The target is a DDE Tnp4 domain-containing protein from Arthropoda.

Target sequence: MQKIKQIRNEFFINTSFPGVVGCIDCTHIAIVPPNNQNAEIPEYIYVNRKGYHSLNVQLICDSKLYILSVNAKFPGSTADSHIWNSTTDIKNILEELYRREYKGIYLLGDSGYALRPWLLTPYSETTTNEEEKYNKMQMSTRSIIERCNGVLKARFS

Starting binder: GEEEIEKLFEKFEKASPAELEEMMENLKQNPKILKKYLKMMKEYLSKVKPDEKFSSGQQIALIILAAAAFNSGSPELKELANEALQEAIR

This is the structural model for those sequences.
Amino acid sequence: MQKIKQIRNEFFINTSFPGVVGCIDCTHIAIVPPNNQNAEIPEYIYVNRKGYHSLNVQLICDSKLYILSVNAKFPGSTADSHIWNSTTDIKNILEELYRREYKGIYLLGDSGYALRPWLLTPYSETTTNEEEKYNKMQMSTRSIIERCNGVLKARFS
Amino acid sequence: GEEEIEKLFEKFEKASPAELEEMMENLKQNPKILKKYLKMMKEYLSKVKPDEKFSSGQQIALIILAAAAFNSGSPELKELANEALQEAIR
């Protein structure tokens, strides 16, 4: 609990977004296609939407780009939300804190995730100035993990 | 040193998905080996120039070592993985 409160306070100091304890996103890491002769696991599950073989890697970071979680066990065809739904360590902690009524503690994710009390996502369409302000703050705060993913990808292109 | 890490990069680059999963699981169960590789990775990445590109083997190795560390539950291994990731992100 003390570590989570420290992360939340640092997020607020750095971004002015209250309650954030992490940003979550996934990035694809290219891999060698599997050999069909060993086909217990079909090759096509590793093909992502852009048509190359990859692992879909989930990252969670704090406001200082410190990595809180890495999950690299999923093939490239796997949806980001499925990887999150299968996550046990940090997800279980956040769900337990919510169940114990520690409110105002959540991750920020993109629109590919389901909205939860412990995982906030942007509005797909905004109808009020407050919703637009929320989306702008949400995107600005999430730029932290987009920067991490962007640097990793740029060093391979 | 450097020759050992470069052979590891080559192994990761050529590995099938099944081999990568096996390598990650073996590393999770062998914390001394994982610690050694994370230290080697951090040292190697500390020498990479800011505009120098990573090979696919380096990227795969970094991600698989980090994933093994975070799935190990060891605070020491998680910290080493972050140190290596921070070298890559700089």
């Amino acid at each position: 609990m003390q570590k989570i409160k420290q992360i939340r306070n640092e997020f607020f100091i750095n971004t002015s977004f209250p309650g954030v304890v992490g940003c979550i996103d996934c990035t694809h890491i290219a891999i060698v296609p599997p050999n069909n002769q060993n086909a217990e696991i079909p090759e096509y599950i590793y093909v992502n939407r852009k048509g190359y073989h990859s692992l879909n890697v989930q990252l969670i970071c704090d406001s200082k780009l410190y990595i809180l979680s890495v999950n690299a066990k999923f093939p490239g065809s796997t949806a980001d939300s499925h990887i999150w739904n299968s996550t046990t360590d940090i997800k279980n902690i956040l769900e337990e804190l919510y169940r114990r009524e520690y409110k105002g503690i959540y991750l920020l994710g993109d629109s590919g995730y389901a909205l939860r009390p412990w995982l906030l996502t942007p509005y797909s369409e905004t109808t009020t100035n407050e919703e637009e302000k929320y989306n702008k703050m949400q995107m600005s705060t999430r730029s932290i993990i987009e920067r991490c993913n962007g640097v990793l990808k740029a060093r391979f292109s | 040193g450097e020759e050992e890490i470069e052979k590891l990069f080559e192994k990761f680059e050529k590995a099938s998905p099944a081999e990568l999963e096996e390598m990650m699981e073996n590393l999770k169960q062998n914390p001394k080996i994982l610690k050694k590789y994370l230290k080697m990775m951090k040292e190697y990445l500390s020498k990479v120039k800011p505009d120098e590109k990573f090979s696919s083997g380096q990227q795969i190795a970094l991600i698989i070592l980090a994933a093994a560390a975070f799935n190990s539950g060891s605070p020491e291994l998680k910290e080493l993985a972050n140190e290596a990731l921070q070298e890559a992100i700089r």

All structures and outcomes here are computational predictions rather than measurements, and real binding may differ.

## Mutant 1

The binder first received K49E, I64W and F70D. Its K49 backbone had hydrogen-bonded to target R155, I64 had grazed target L55 and A72, and F70 had covered target I67 through V70. This mutant was expected to reduce affinity and was dropped. W64 gained packing, but E49 lost the bond, and D70 rested only against target S69, near target D89. Lost aromatic contact and repulsion between the aspartates probably contributed.

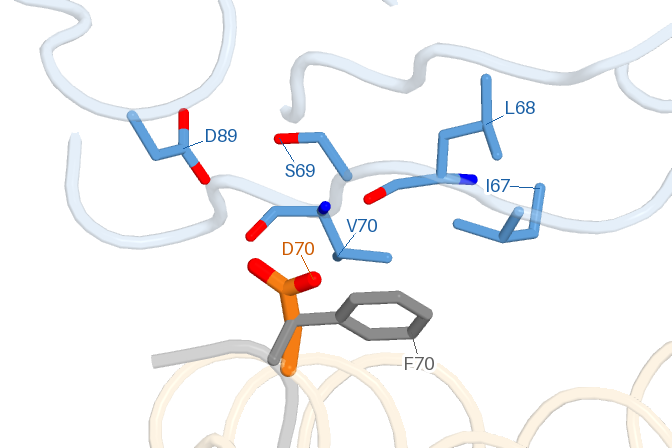
F70D beside target I67 through V70 and D89, with the old side chain gray, the new orange and target residues blue. These views use one predicted model apiece and draw its polar contacts as dashes; only those that persist from model to model count as bonds in the text.

## Mutant 2

Next came K14N, K39E and F54L. The lysines had made little or no contact, while F54 had lain against target R155 and F156. Predicted affinity was essentially unchanged, so the baseline stayed. L54 preserved that packing and a backbone hydrogen bond to R155, suggesting that the ring was dispensable.

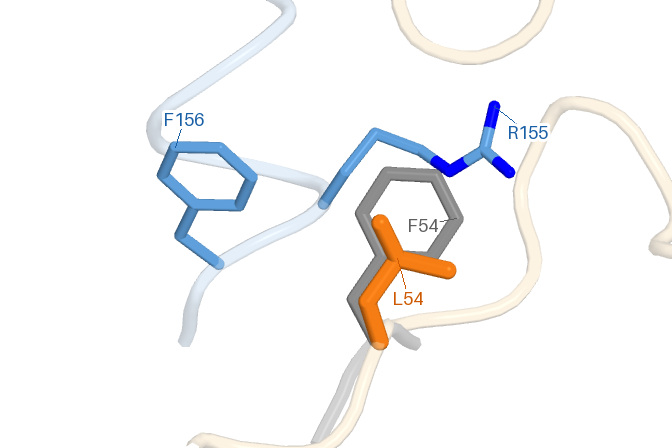
F54L beside target R155 and F156.

## Mutant 3

F70Y added a hydroxyl to the ring covering target I67 through V70. Q86D replaced a hydrogen-bond partner of the target's L65 backbone, and R90Q changed a residue skimming target R155. A large reduction in affinity was expected, and the mutant was discarded. It could not be placed reliably on the target, so no contacts explained the loss.

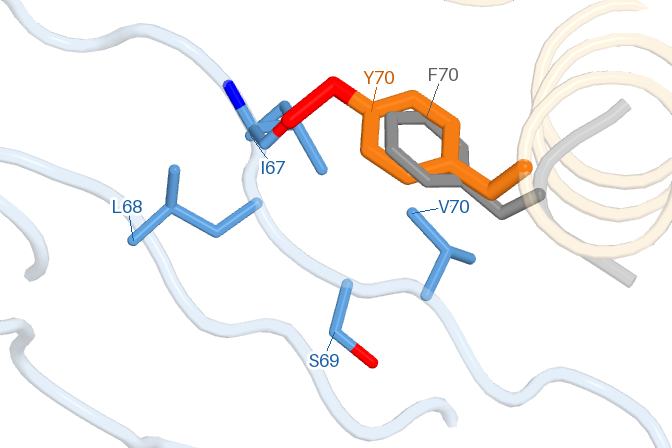
F70Y with target I67, L68, S69 and V70.

## Mutant 4

This mutant combined K53R, I60E, E87R and I89Q. Binder K53 and E87 had been peripheral, whereas I60 had touched target I31, and I89 target C148. The set was expected to reduce affinity sharply and was not kept. R53 gained a hydrogen bond to the target's S157 backbone, but E60 sat against target I31 and Q89 against target V151. Placing polar groups on hydrophobic surfaces likely cost more than that bond returned.

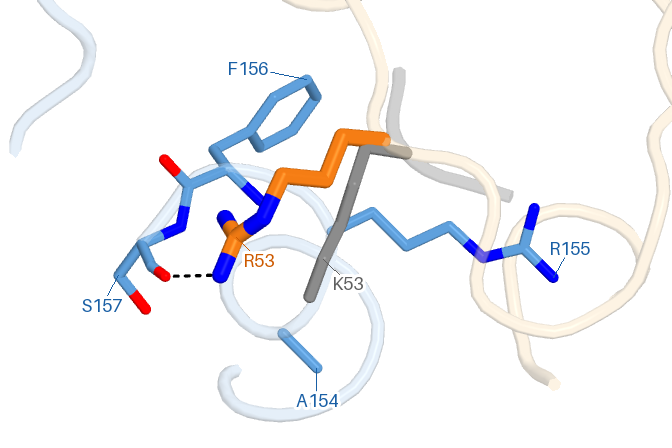
K53R near target A154 through S157.

## Mutant 5

M24Q, K28Q and N71Q introduced three glutamines. Of the old residues, only M24 had made substantial contact, with target K73. Expected to enhance affinity, this mutant became the baseline. Q24 still leaned on K73, while Q28 and Q71 brushed it. More polar, less positive surroundings may have suited that lysine, although the contacts changed little.

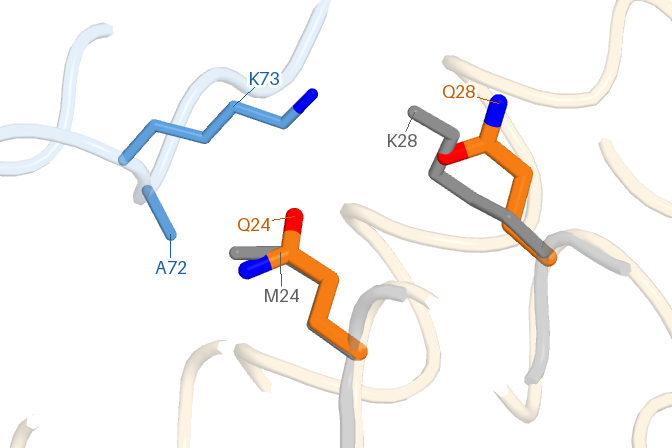
M24Q and K28Q near target A72 and K73.

## Mutant 6

The mutations were E52R, F70Y and I89F. The binder's E52 backbone had bonded to target R155, F70 had covered target I67 through V70, and I89 had met target C148, V151 and L152. No appreciable affinity change was expected, and the baseline remained. R52 lost contact, Y70 added a hydrogen bond to the target's I67 backbone, and F89 also reached I67. Tyrosine thus seemed tolerable, shifting suspicion in mutant 3 toward Q86D or R90Q.

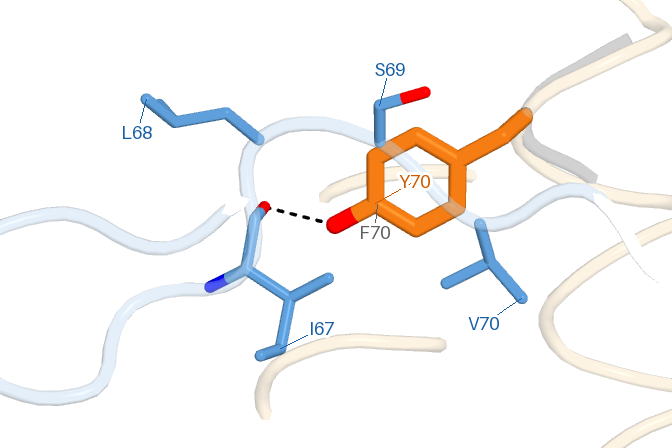
F70Y against target I67 through V70.

## Mutant 7

E21Q, F54V and A67S followed. Binder E21 had lacked a steady partner, F54 had rested on target R155 and F156, and A67 had grazed target V70 and A72. The trio was expected to enhance affinity and was carried forward. V54 retained the loop contacts, Q21 reached target Y46 and K73, and both Q21 and S67 hydrogen-bonded to the target's A72 backbone. Binder Q24 and Q28 also gained bonds nearby, making this polar network a plausible cause.

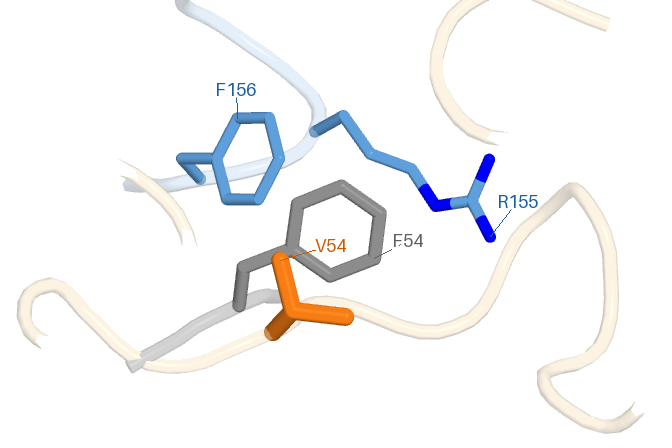
F54V beside target R155 and F156.

## Mutant 8

Q21L, Q28L and Q86E replaced glutamines that had bonded to the target's A72 backbone, K73 and L65 backbone, respectively. They were expected to reduce affinity greatly and were abandoned. All those bonds disappeared, though L21 still touched K73. Leucine's side chain cannot hydrogen-bond, and glutamate cannot donate to a backbone carbonyl, so the missing amides probably mattered.

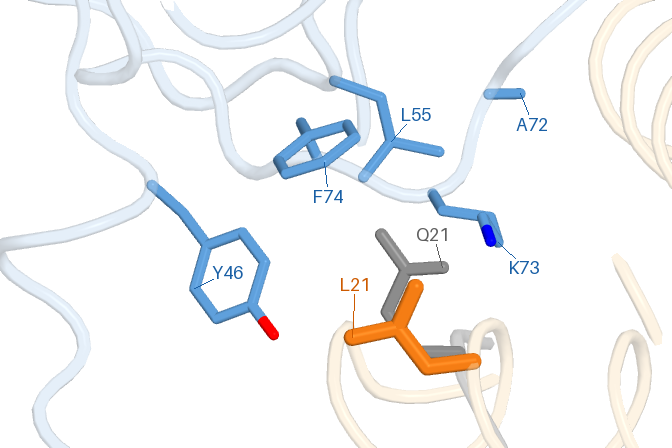
Q21L among target Y46, L55, A72, K73 and F74.

## Mutant 9

V54L, S56Q, N82S and I89M came together. Binder V54 had touched target R155 and F156, N82 target Y66 and I67, and I89 target V151 and L152; S56 had been free. With an expected enhancement in affinity, this became the baseline. L54 and S82 kept their bonds to the target backbone, Q56 added one at target A30, and M89 extended to target I67 and C148. The added bond and methionine's flexible hydrophobic chain may both have helped.

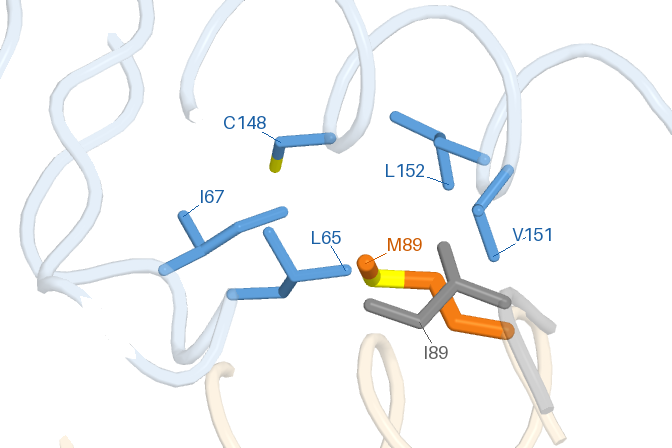
I89M among target L65, I67, C148, V151 and L152.

## Mutant 10

This mutant carried L20F, Q24R, I64P and S67K. Binder L20 had touched target I31, while Q24 and S67 had bonded to target A72, which I64 only skimmed. Predicted affinity was severely reduced, leaving the baseline in place. No dependable binding arrangement emerged. Proline may have disrupted its helix, and the new positive charges may have repelled target K73.

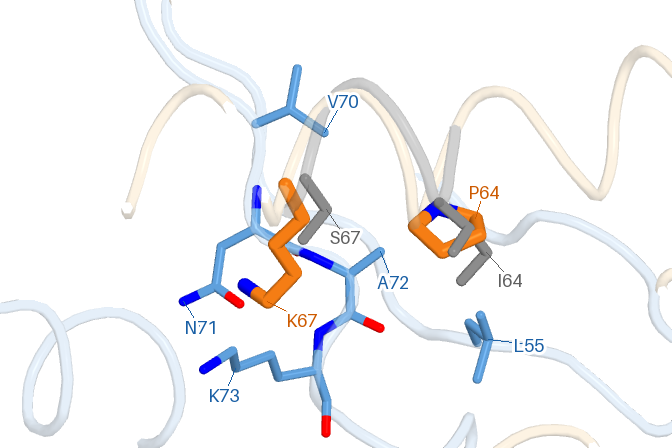
S67K and I64P overlaid on the baseline's pose, with target L55 and V70 through K73.

## Mutant 11

P50L, I63T, S67A and A88G were tried next. Binder P50 and A88 had bordered target R155, I63 had nestled among target I29, V57 and F156, and S67 had bonded to target A72. The combination was expected to reduce affinity and was set aside. T63 reached only V57, and A67 lost the hydrogen bond, while the other two positions behaved as before. Either loss could have been responsible.

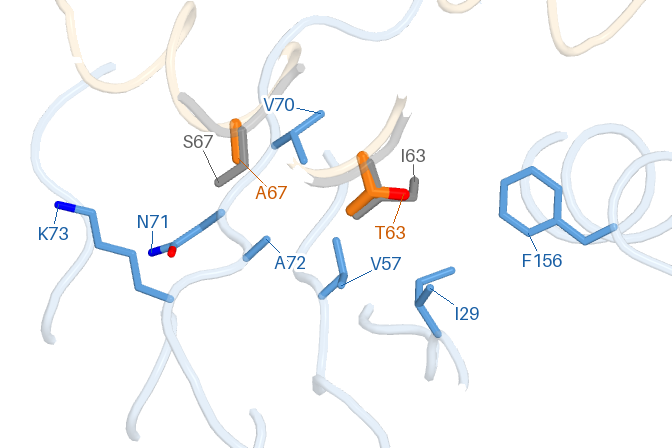
I63T and S67A with target I29, V57, V70 through K73 and F156.

## Mutant 12

S67A returned alongside Q71N and M89K. Binder S67 and Q71 had bonded to the target backbone at A72 and V70, and M89 had occupied the hydrophobic patch around target C148. A steep reduction in affinity was expected, so none was kept. Both bonds vanished, and K89 lost target I67 and C148 despite bonding to the target's L65 backbone. A charge on that greasy surface probably compounded the damage.

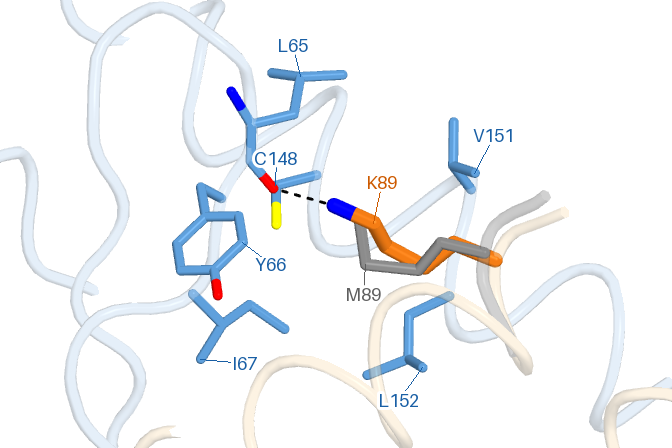
M89K among target L65, I67, C148, V151 and L152.

## Mutant 13

F70N replaced the ring lying on target L68, S69 and V70, while K78I and E79L changed largely unengaged residues. This mutant was expected to reduce affinity, and the baseline held. N70 no longer reached L68, and neither new hydrophobic residue found firm contact. Asparagine was probably too small and polar to replace the ring.

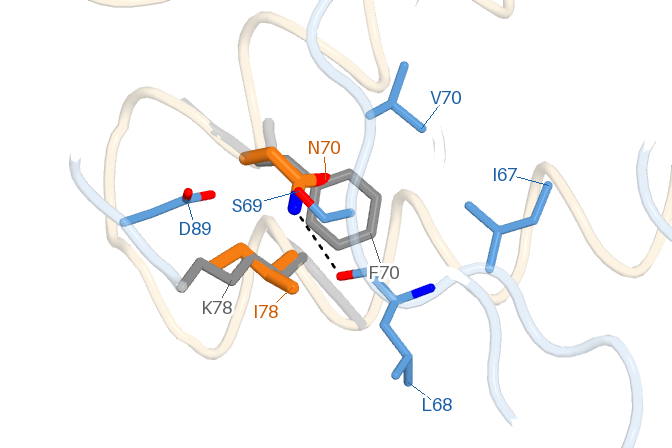
F70N and K78I near target I67 through V70 and D89.

## Mutant 14

V48M changed a residue at the fringe of target R155. L54F and S82N restored starting residues where L54 had met target R155 and F156, and S82 target Y66 and I67. Expected affinity stayed about level, and the baseline was retained. Both restored residues kept their hydrogen bonds, hinting that mutant 9 owed more to S56Q or I89M.

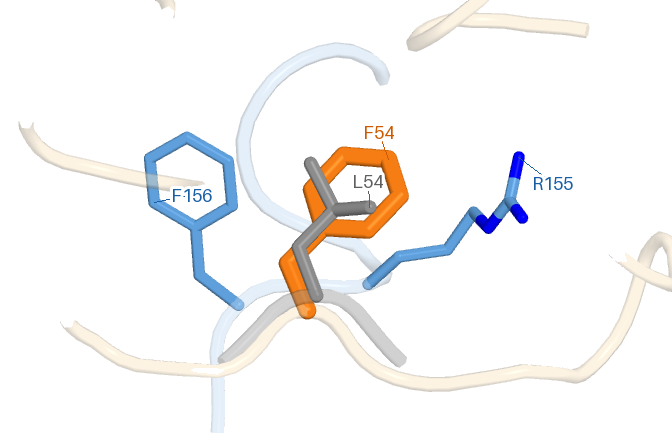
L54F beside target R155 and F156.

## Mutant 15

K49P, Q59E and F70K altered residues that had contacted target R155, F156 and L68 through V70, respectively. They were expected to reduce affinity substantially and were dropped. Local contacts survived, and K70 even bonded to the target's I67 backbone, although binder Q21 lost its hold on target A72 and K73. The likely cost was moving the charges of E59 and K70 from water onto largely hydrophobic surfaces.

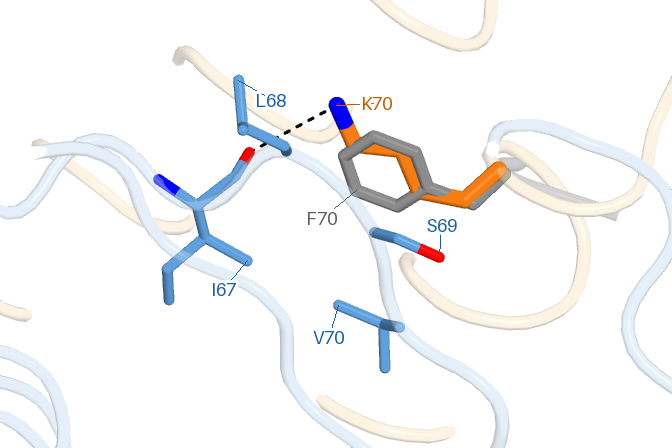
F70K against target I67 through V70.

## Mutant 16

Here the mutations were Q56D, Q59K, I60Q and E87T. Binder Q56 had bonded to the target's A30 backbone, Q59 had touched target F156 and I60 target I31, and E87 had been peripheral. Affinity was predicted to be similar, so the baseline stood. D56 lost the A30 bond, but K59 supplied one, and Q60 bonded to the target's V32 backbone while still touching I31. Gains and losses apparently balanced.

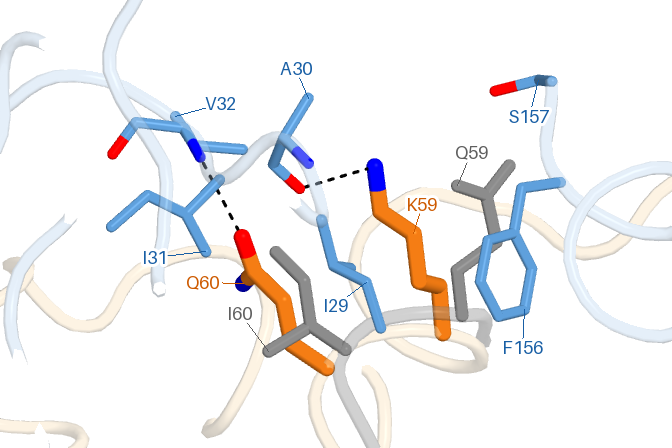
Q59K and I60Q with target I29 through V32, F156 and S157.

## Mutant 17

L54N, I63Q and F70L changed three hydrophobic contacts: L54 with target R155 and F156, I63 with target I29, V57 and F156, and F70 with target L68 through V70. Expected to reduce affinity heavily, the mutant was discarded. N54 disengaged, Q63 kept only I29, and L70 lost L68. Thinner packing at several sites probably added up.

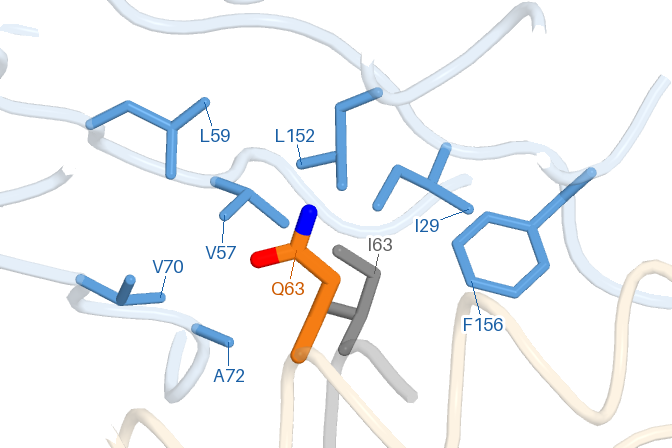
I63Q among target I29, V57, L59, V70, A72, L152 and F156.

## Mutant 18

I60V, A66R and Q71V were combined. Binder I60 had rested on target I31 and A66 on target V70, whose backbone had bonded to Q71. A large reduction in affinity was expected, and the baseline stayed. The binder's placement was uncertain, but arginine may have crowded a space suited to alanine, and valine could not supply glutamine's hydrogen bond.

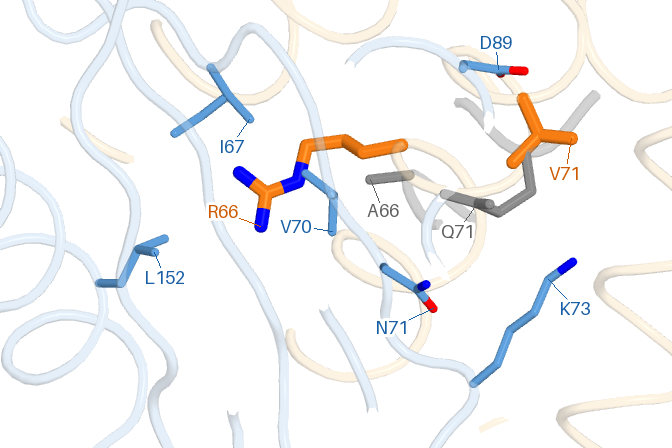
Q71V and A66R with target I67, V70, N71, K73, D89 and L152.

## The resulting design

The best design was mutant 9, expected to enhance affinity greatly over the start. It carried E21Q, M24Q, K28Q, F54L, S56Q, A67S, N71Q, N82S and I89M.

Final binder: GEEEIEKLFEKFEKASPAELQEMQENLQQNPKILKKYLKMMKEYLSKVKPDEKLSQGQQIALIILASAAFQSGSPELKELASEALQEAMR

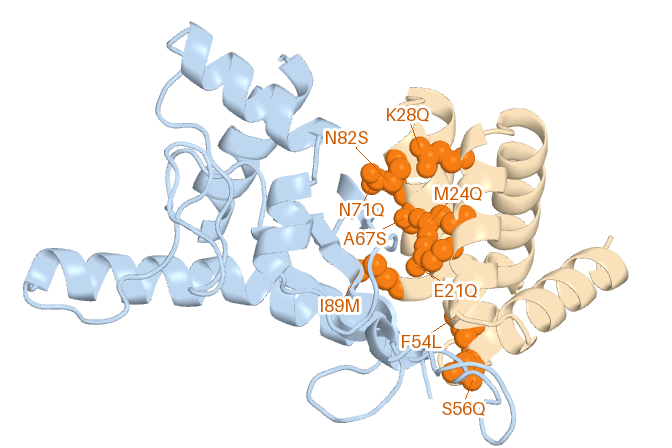
The final complex, with the target pale blue, the binder pale orange and side chains differing from the start as orange spheres.

Because mutations came in groups, individual preferences remained inferences. The predictions favored hydrophobic binder anchors: isoleucine at 63 against target I29, V57 and F156, an aromatic ring at 70 over target L68 through V70, and methionine or another sizeable nonpolar residue at 89 near target V151 and L152. Binder position 54 accepted leucine, valine or phenylalanine, its backbone holding target R155.

Around these anchors, the predictions favored neutral hydrogen-bonding side chains, many reaching the target's backbone: binder Q21, Q24, Q28, S67 and Q71 around target V70 through K73, Q56 at target A30, serine or asparagine at 82 beside target I67, and Q86 at target L65. They disfavored designs with charges at binder positions 70 or 89, acids at 60 or 86, polar residues at 63, long basic residues at 66 or 67, or proline within that central helix.